# A minibinder for an AB hydrolase-1 domain

The target was an AB hydrolase-1 domain-containing protein from Pseudonocardiaceae, and the sequence used may be just one domain of it.

Target sequence: MVEQWVRAGSVELWSEVLGEDGGAPVLLVMGANAPAHGWPDEFVALLVAGGCRVVRYDHRDTGRSTKTEAGDYGMGDLARDAVAVLDAHGVERAHVVGMFS

Starting binder, 80 residues: MNFIVKILKKVYPDAEVYFDEENDVYWVVVKDPNKPPIPFPVRTNKDDDPDYTDIAFPVLEGPGEPTPENVKAVIIRVKR

Co-folded model of the target and the binder:
């Protein structure tokens, strides 16, 4: 497990990578109001056991990431945050899995 | 069937799966009689232009609980 704080414009995002460096990259994007640890542990464990390199992160205003003023950003900003996380971990292409929260 | 979808089905055997061919998104919808359904959009991005990354967000259109008919994928394309 590798933790990293990722700068995305004016915010810093907590992120982590699980699994082997050579694994198939999978980015987990939680619903905007819930932290990354809300992902089911069994699902994450099965992805890792299946050979995936799992990247997950806390959206701005959640978990360990920067707290901002509500309504100062939109889905475009959240999508750019996701890509900043991938870039910080050296991931060019990933499967993307979301979760409605 | 996509391998991530298979893993989701292993965790949630009763989840409903369908494919949105237009957006290249598998939907895995977890239902529980005591909770609102939980949709999981899955997008592989393997055939995408390497200059871009697409992030798929589930968006509820209209009132009520999420269903396959009222949750849509909003795809945000981000330049790399």
């Amino acid at each position: 497990m590798v933790e990293q704080w990722v700068r995305a414009g004016s915010v810093e995002l907590w992120s982590e990578v699980l699994g082997e460096d050579g694994g198939a990259p999978v980015l987990l994007v939680m619903g905007a109001n819930a932290p990354a640890h809300g992902w089911p542990d069994e699902f994450v464990a099965l992805l890792v056991a299946g050979g995936c390199r799992v990247v997950r992160y806390d959206h701005r205003d959640t978990g360990r990431s920067t707290k901002t003023e509500a309504g100062d950003y939109g889905m475009g900003d959240l999508a750019r945050d996701a890509v900043a996380v991938l870039d910080a971990h050296g991931v060019e292409r990933a499967h993307v899995v979301g979760m409605f929260s | 069937m996509n391998f991530i979808v298979k893993i989701l089905k292993k965790v949630y055997p009763d989840a409903e799966v369908y494919f949105d061919e237009e957006n290249d998104v598998y939907w895995v919808v977890v239902k529980d009689p005591n909770k609102p359904p939980i949709p999981f959009p899955v997008r592989t991005n393997k055939d995408d232009d390497p200059d871009y990354t697409d992030i798929a967000f589930p968006v509820l259109e209209g009132p009520g609980e999420p269903t396959p008919e009222n949750v849509k994928a909003v795809i945000i394309r981000v330049k790399r």

The site centered on a target strand running from His95 to Phe100, with Arg93 in the loop before it. One flanking helix presented Phe43, Leu46 and Leu47, and another presented Met75, Ala79, Val83 and Asp87. Every structure and binding outcome here was computed, and none was measured in an assay.

Each design was built on the baseline, the best design up to that point, and compared with it. All substitutions were in the binder.

## Contacts with the flanking helices

L8Q/I76A greatly weakened predicted binding. In the baseline, binder Leu8 packed against target Phe43, and binder Ile76 against target Ala79. The design could not be placed on the target with confidence, so its contacts were unknown. A polar amide on one side and a shortened side chain on the other may have loosened both hydrophobic patches.

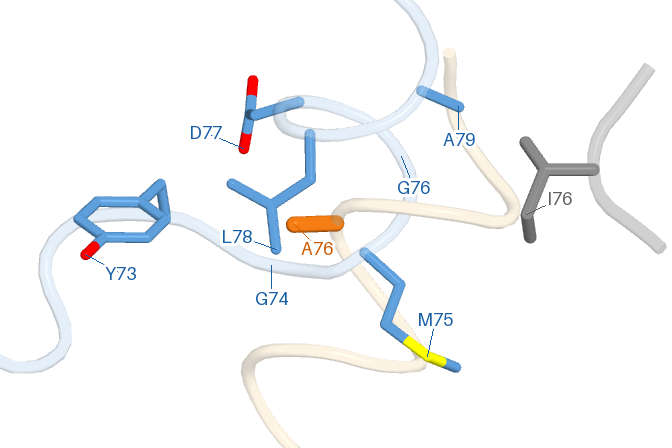
I76A near target Met75, Gly76 and Ala79, with the variant laid onto the baseline pose, the old side chain gray, the new one orange and target residues blue. Throughout, dashed lines are the polar contacts of just the one model drawn; only those that persist from model to model count as bonds in the text.

For V42S/R80Y, predicted binding went down sharply. Binder Val42 had rested on target Val97, while binder Arg80 formed a salt bridge with target Asp87 and hydrogen bonds to the backbone of Val91 and Glu92. No reliable pose emerged. Serine offers little hydrophobic surface and tyrosine has no positive charge, so either substitution could have been costly.

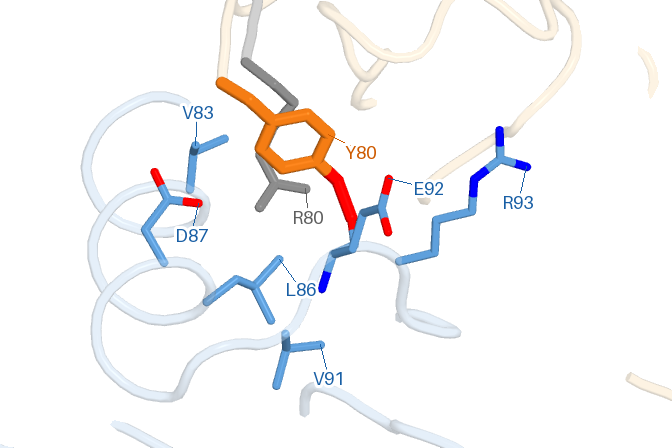
R80Y beside target Val83, Asp87, Val91 and Glu92.

With I7N/I38F/R43Y/V78A in place, the binder was predicted to bind worse. Binder Ile7 had touched target Phe43, Leu46 and Leu47, whereas Asn7 kept only Leu47, and binder Ala78 merely grazed the helix that Val78 had packed against. Binder Phe38 added contact with target Phe100, and Tyr43 preserved the backbone hydrogen bond to target Val96. Thinner packing on both helices probably outweighed the additions.

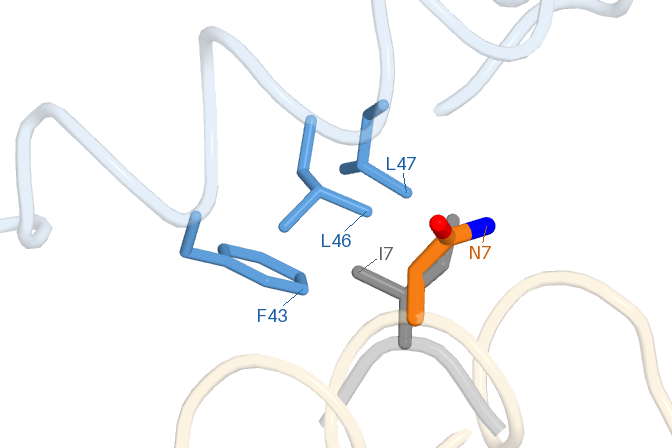
I7N facing target Phe43, Leu46 and Leu47.

## The hydrophobic surfaces beside the strand

The L8Y/F57W design had far weaker predicted binding than the baseline. Binder Tyr8 reached target Val97 as well as Phe43. Binder Trp57 retained the packing of Phe57 on target Val29, Met75, Leu78 and Ala79, and added His59. Meanwhile, binder Ile4 lost target Phe43 and binder Ile38 lost Met99, suggesting that the larger rings gained contacts at the expense of the surrounding fit.

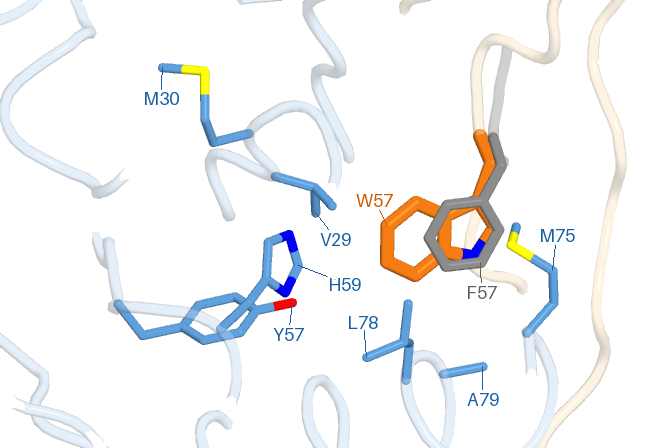
F57W among target Val29, His59, Met75, Leu78 and Ala79.

With I38H/V42L/P50D/V59Y applied, predicted binding was reduced. Binder Asp50 gained a salt bridge to target Arg93, and Leu42 still packed on target Val97. However, binder His38 traded target Met99 for Phe100, Tyr59 gave up the contact Val59 had with target Met75, and binder Pro39 lost its backbone hydrogen bond to Phe100. The new charge pair apparently could not compensate.

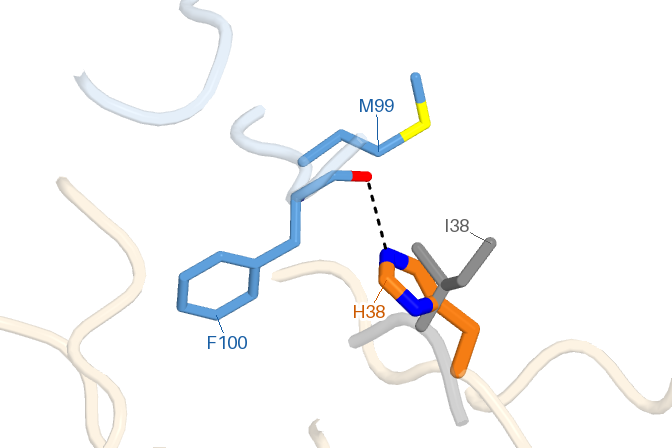
I38H next to target Met99 and Phe100.

As for F40W/D54R/F57Y/V74S, predicted binding suffered badly. Binder Trp40 extended beyond target Trp39 and Met99 to Pro40 and Phe43, while Arg54 remained marginal. Binder Tyr57 hydrogen-bonded to the backbone of target Leu78 and Ala79 but lost Met75, which binder Ser74 now only brushed. Bringing hydroxyls into this nonpolar patch may have hurt, as may the bulk at position 40.

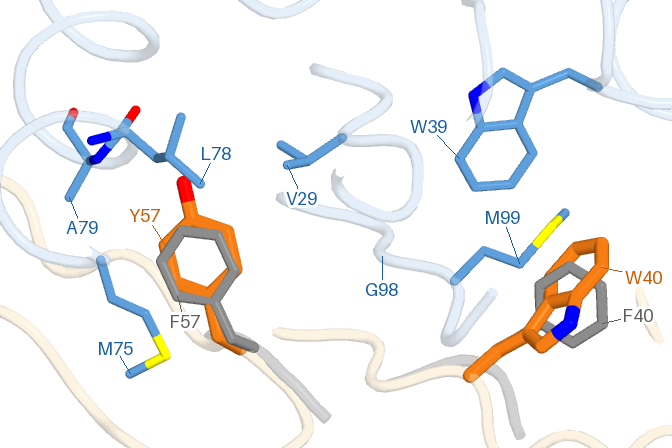
F57Y and F40W with target Val29, Trp39, Met75, Leu78, Ala79 and Met99.

Y12R/P39A/L60F/V78T weakened predicted binding. Binder Thr78 and Phe60 kept their predecessors' partners, and Ala39 retained the backbone hydrogen bond to target Phe100 without the packing. Binder Arg12 moved onto target Phe43, while binder Ile4 and Ile7 lost it. A charged side chain would plausibly be a poor replacement for those isoleucines, although the design did not isolate that effect.

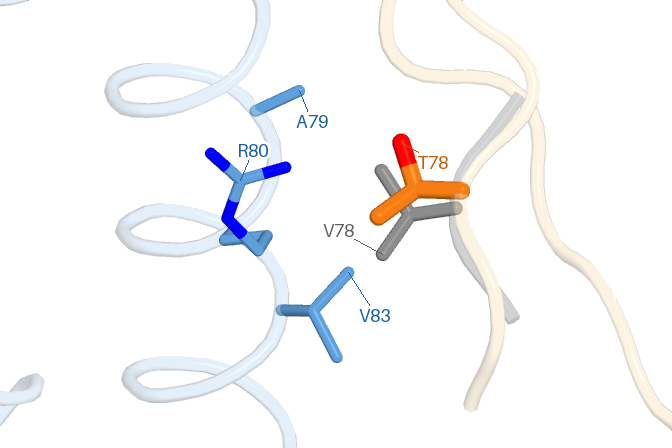
V78T against target Ala79, Arg80 and Val83.

## The strand edge and the Arg93 loop

For F3L/P41A/V42E/R43Q, predicted binding went down. Binder residues 41 to 43 had paired with the target strand through backbone hydrogen bonds to Gly98 and Val96, with Val42 covering Val97. All of this dwindled to glancing contact, and binder Leu3 lost the packing of Phe3 on target Cys52. Glutamate at a hydrophobic position was a likely contributor, since an acid is expensive to bury.

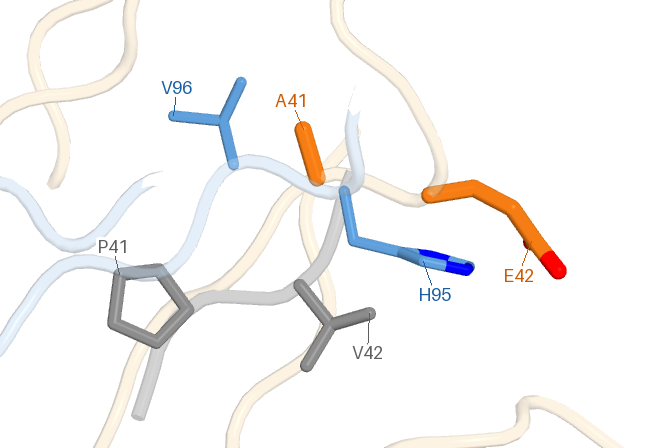
P41A and V42E near target His95 and Val96, with the old binder laid onto the new pose.

Carrying F3L/L8A/K46R/A56H, the binder was expected to bind less well. Binder His56 gained packing on target Val96, but Leu3 and Ala8 scarcely reached target Cys52 and Phe43, respectively. Binder Arg46 lacked the backbone hydrogen bond that Lys46 had made to target Arg93, though binder Asp47 picked one up. The smaller side chains probably left the binder's first helix underpacked.

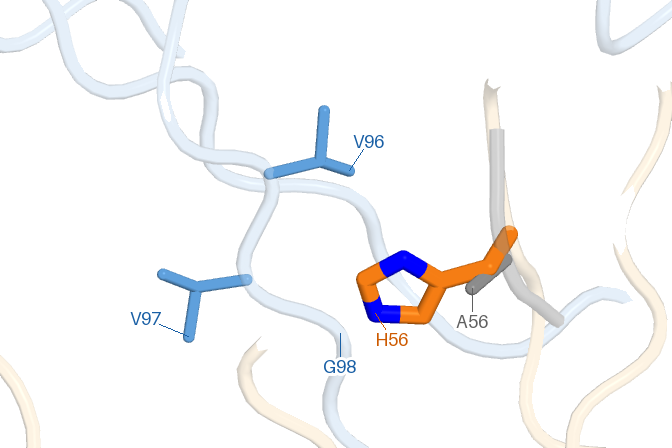
A56H alongside target Val96, Val97 and Gly98.

The I7M/F40Y/P50D/D54W design had weaker predicted binding than the baseline. Binder Met7 and Tyr40 kept the same target partners, and Trp54 stayed peripheral. Binder Asp50 again formed a salt bridge with target Arg93, while binder Asp48 lost its backbone hydrogen bond to that residue. These modest changes did not readily explain the result.

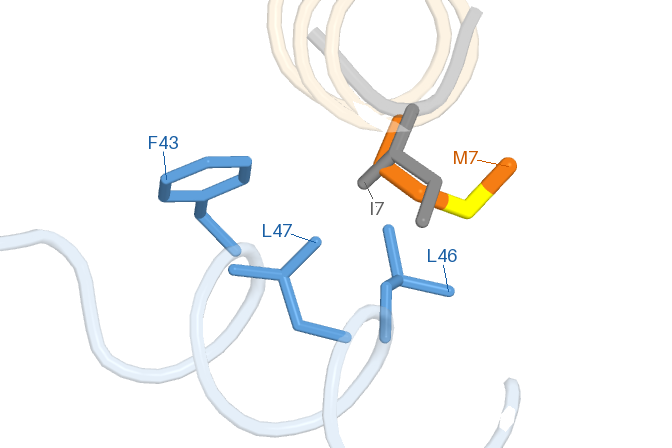
I7M against target Phe43, Leu46 and Leu47.

## Around the ends of the target strand

With T44S/P58L applied, predicted binding was enhanced, and this design became the baseline. Binder Ser44 packed less on target His95 than Thr44 had. Binder Leu58 stayed on target Phe100 and added a backbone hydrogen bond to Ala32, while the binder's first helix lost some contact with target Phe43 and Val97. Proline has no amide hydrogen and restricts the backbone, so its removal may have allowed the new bond, but the gain could not be assigned to either substitution.

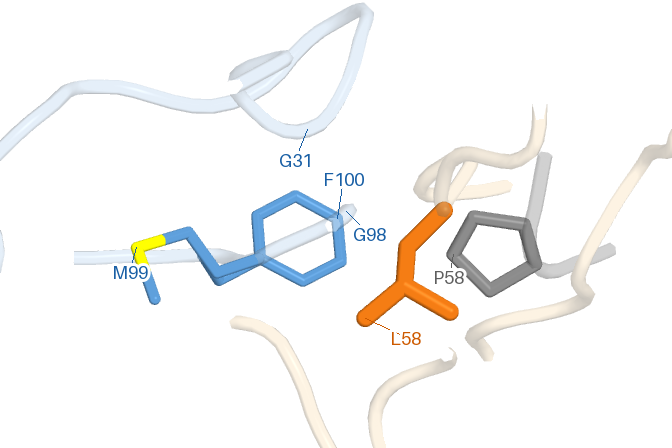
P58L near target Gly31, Gly98, Met99 and Phe100.

As for V25L/P39F/L58P/L60K, predicted binding improved, and this design took over as the baseline. Binder Pro39 had no lasting target contact in the preceding baseline, whereas Phe39 packed on target Phe100 and restored the backbone hydrogen bond to it. Binder Lys60 kept Phe100 but dropped the contacts of Leu60 with target Ala32, Asn33 and Ala34. Binder Leu25 lay off the interface.

The return to Pro58 removed that position's bond to target Ala32, so the bond was evidently dispensable, and binder Ile4 and Ile7 regained target Phe43. Aromatic packing by Phe39 was an appealing explanation, but it was never tested alone. Ser44 was carried forward with these substitutions.

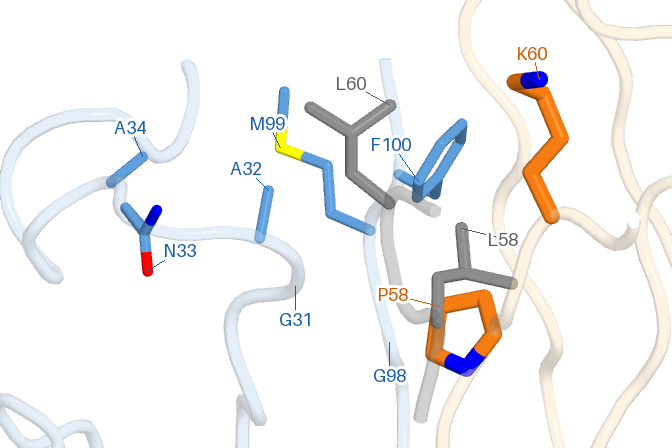
L58P and L60K near target Ala32, Asn33, Ala34, Met99 and Phe100.

L8Q/S44P/N45A/I76D greatly weakened predicted binding, and no dependable pose was found. Binder Ser44 had made a backbone hydrogen bond to target His95, and Asn45 had bonded to target Arg93 and Ala94. Proline and alanine could have disrupted that network. Binder Gln8 and Asp76 also put polar groups where hydrophobic ones had met target Phe43 and Ala79.

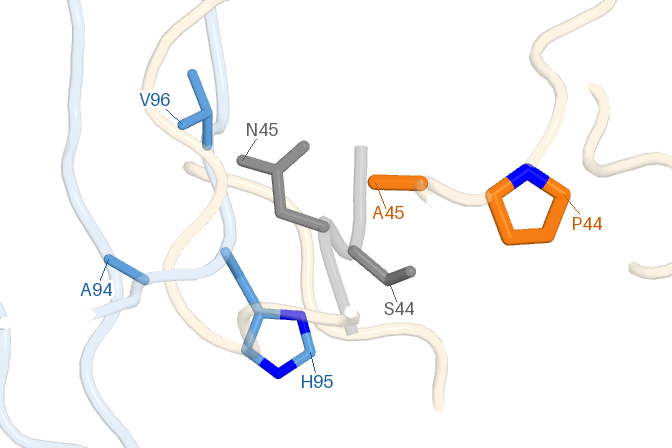
N45A and S44P beside target Ala94, His95 and Val96, with the variant laid onto the baseline pose.

For F40W/V74A/V78F/R80K, predicted binding fell steeply, again without a trustworthy pose. Binder Phe40 had packed on target Trp39 and Met99, and Val74 and Val78 had lined the target helix from Met75 to Val83. Changing their sizes may have spoiled the fit. Binder Lys80 kept a positive charge but lacked the guanidinium group suited to reaching both target Asp87 and the nearby backbone.

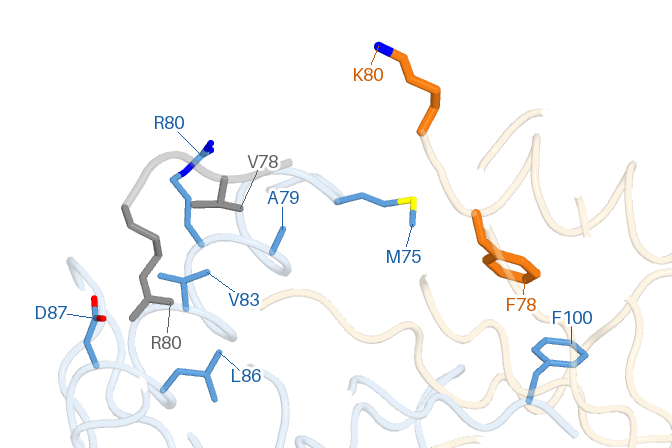
V78F and R80K near target Ala79, Arg80, Val83 and Asp87, with the variant laid onto the baseline pose.

With P41F/P58I in place, the binder was predicted to bind about as well, and the baseline was retained. Binder Phe41 kept the backbone hydrogen bond to target Gly98 and spread onto Val96 and Val97, while Ile58 added Gly98. Binder Phe39 stopped packing on target Phe100, and Val59 on Met75, so gains and losses may have canceled.

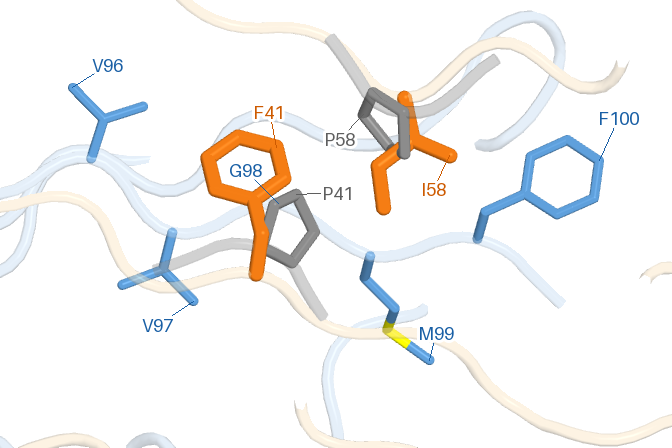
P41F and P58I along target Val96 to Phe100.

## The surfaces around Ala79 and Phe43

The L8W/K46D/D54M/I55W design had much weaker predicted binding than the baseline. Binder Ile55 had sat on target Ala79, Ala82 and Val83, and Trp55 extended to Leu27, Val29, Leu86 and Val96. Binder Trp8 likewise spread beyond target Phe43. Binder Asp46 lost the backbone hydrogen bond to target Arg93, and Met54 made no lasting contact. The tryptophans may have crowded surfaces that were already adequately filled.

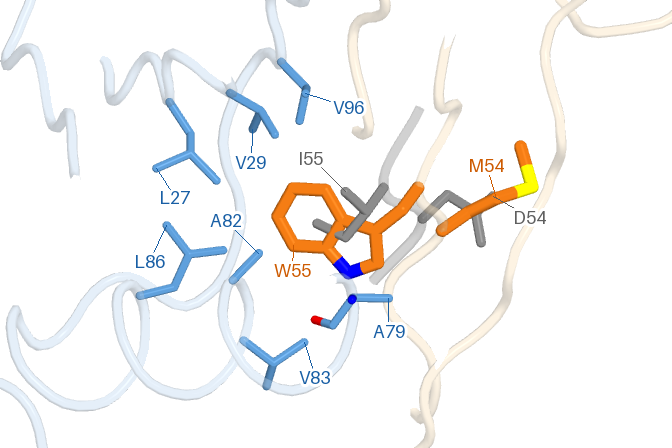
I55W and D54M with target Leu27, Val29, Ala79, Ala82, Val83, Leu86 and Val96.

With I4A/L8Y/P37E/F40L applied, predicted binding was heavily reduced. Binder Ile4 had touched target Val26, Phe43, Leu47, His95 and Val97, but Ala4 reached only His95. Binder Tyr8 spread onto target Leu47 and Val97, while binder Ile7 lost Phe43 and Leu46. Binder Leu40 kept its partners and Glu37 remained marginal. The tyrosine apparently could not replace the packing of the isoleucines.

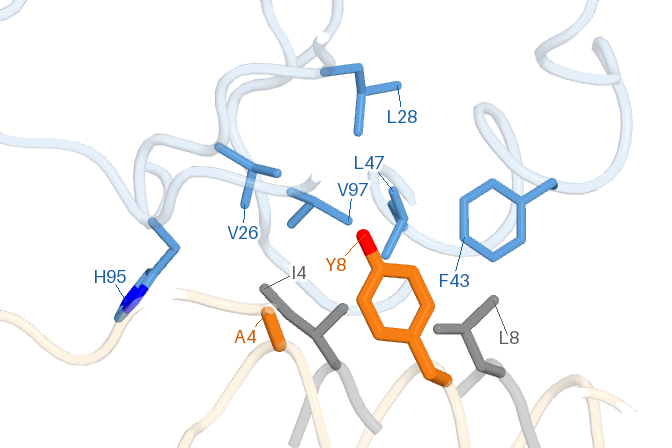
I4A and L8Y facing target Val26, Phe43, Leu47, His95 and Val97.

As for L8M/K10R/Y12F/I55W, predicted binding suffered severely. Binder Met8 still packed on target Phe43, and Arg10 and Phe12 were as peripheral as the residues they replaced. Binder Trp55 again reached target Leu27 and Val29, this time losing Val83, while binder Phe39 and Val59 lost their packing on target Phe100 and Met75. Among otherwise conservative substitutions, the tryptophan was the likeliest cause.

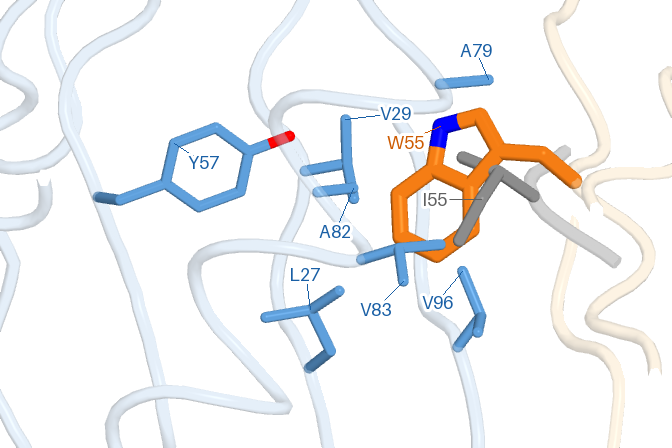
I55W among target Leu27, Val29, Ala79, Ala82, Val83 and Val96.

## The complete interface

The best design carried V25L/P39F/T44S/L60K, with position 58 back at proline. It was predicted to bind far better than the start, with a confidently modeled interface.

Final sequence: MNFIVKILKKVYPDAEVYFDEENDLYWVVVKDPNKPPIFFPVRSNKDDDPDYTDIAFPVKEGPGEPTPENVKAVIIRVKR

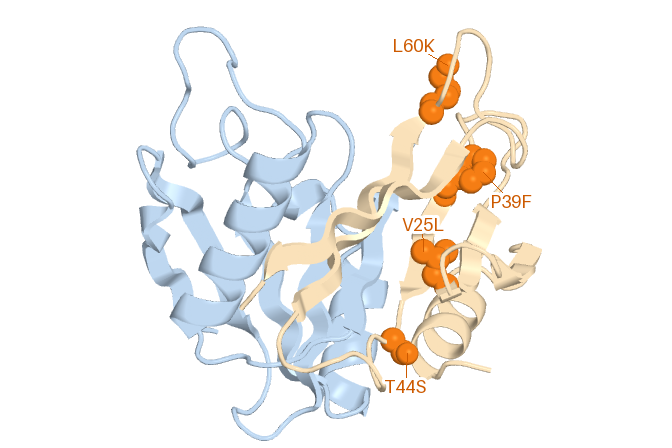
The whole final complex, with the target pale blue, the binder pale orange and side chains differing from the start as orange spheres.

The predictions favored a binder that paired with the target strand through backbone hydrogen bonds from positions 39, 41, 43 and 44, continuing to the Arg93 loop through Asn45, Lys46 and Asp48. Ser44 accompanied a predicted gain, as did Phe39 and Lys60 against target Phe100. Positions 41 and 58 tolerated larger hydrophobic residues together.

On one side, the favored binder presented aliphatic Ile4, Ile7, Leu8 and Val42 to the target surface around Phe43 and Val97, with Phe3 on Cys52 and Phe40 on Trp39 and Met99. On the other, it laid Ile55, Phe57, Val59, Val74, Ile76 and Val78 along the target's Met75 to Val83 helix, with Arg80 reaching Asp87.

Substitutions always came in groups, so preferences at single positions remained inferences. The predictions argued against polar or shortened side chains in the hydrophobic patches, against replacing binder Leu8 or Arg80, and against larger rings at binder positions 40, 55 and 57. They favored close-fitting side chains that preserved both the strand pairing and the neighboring packing.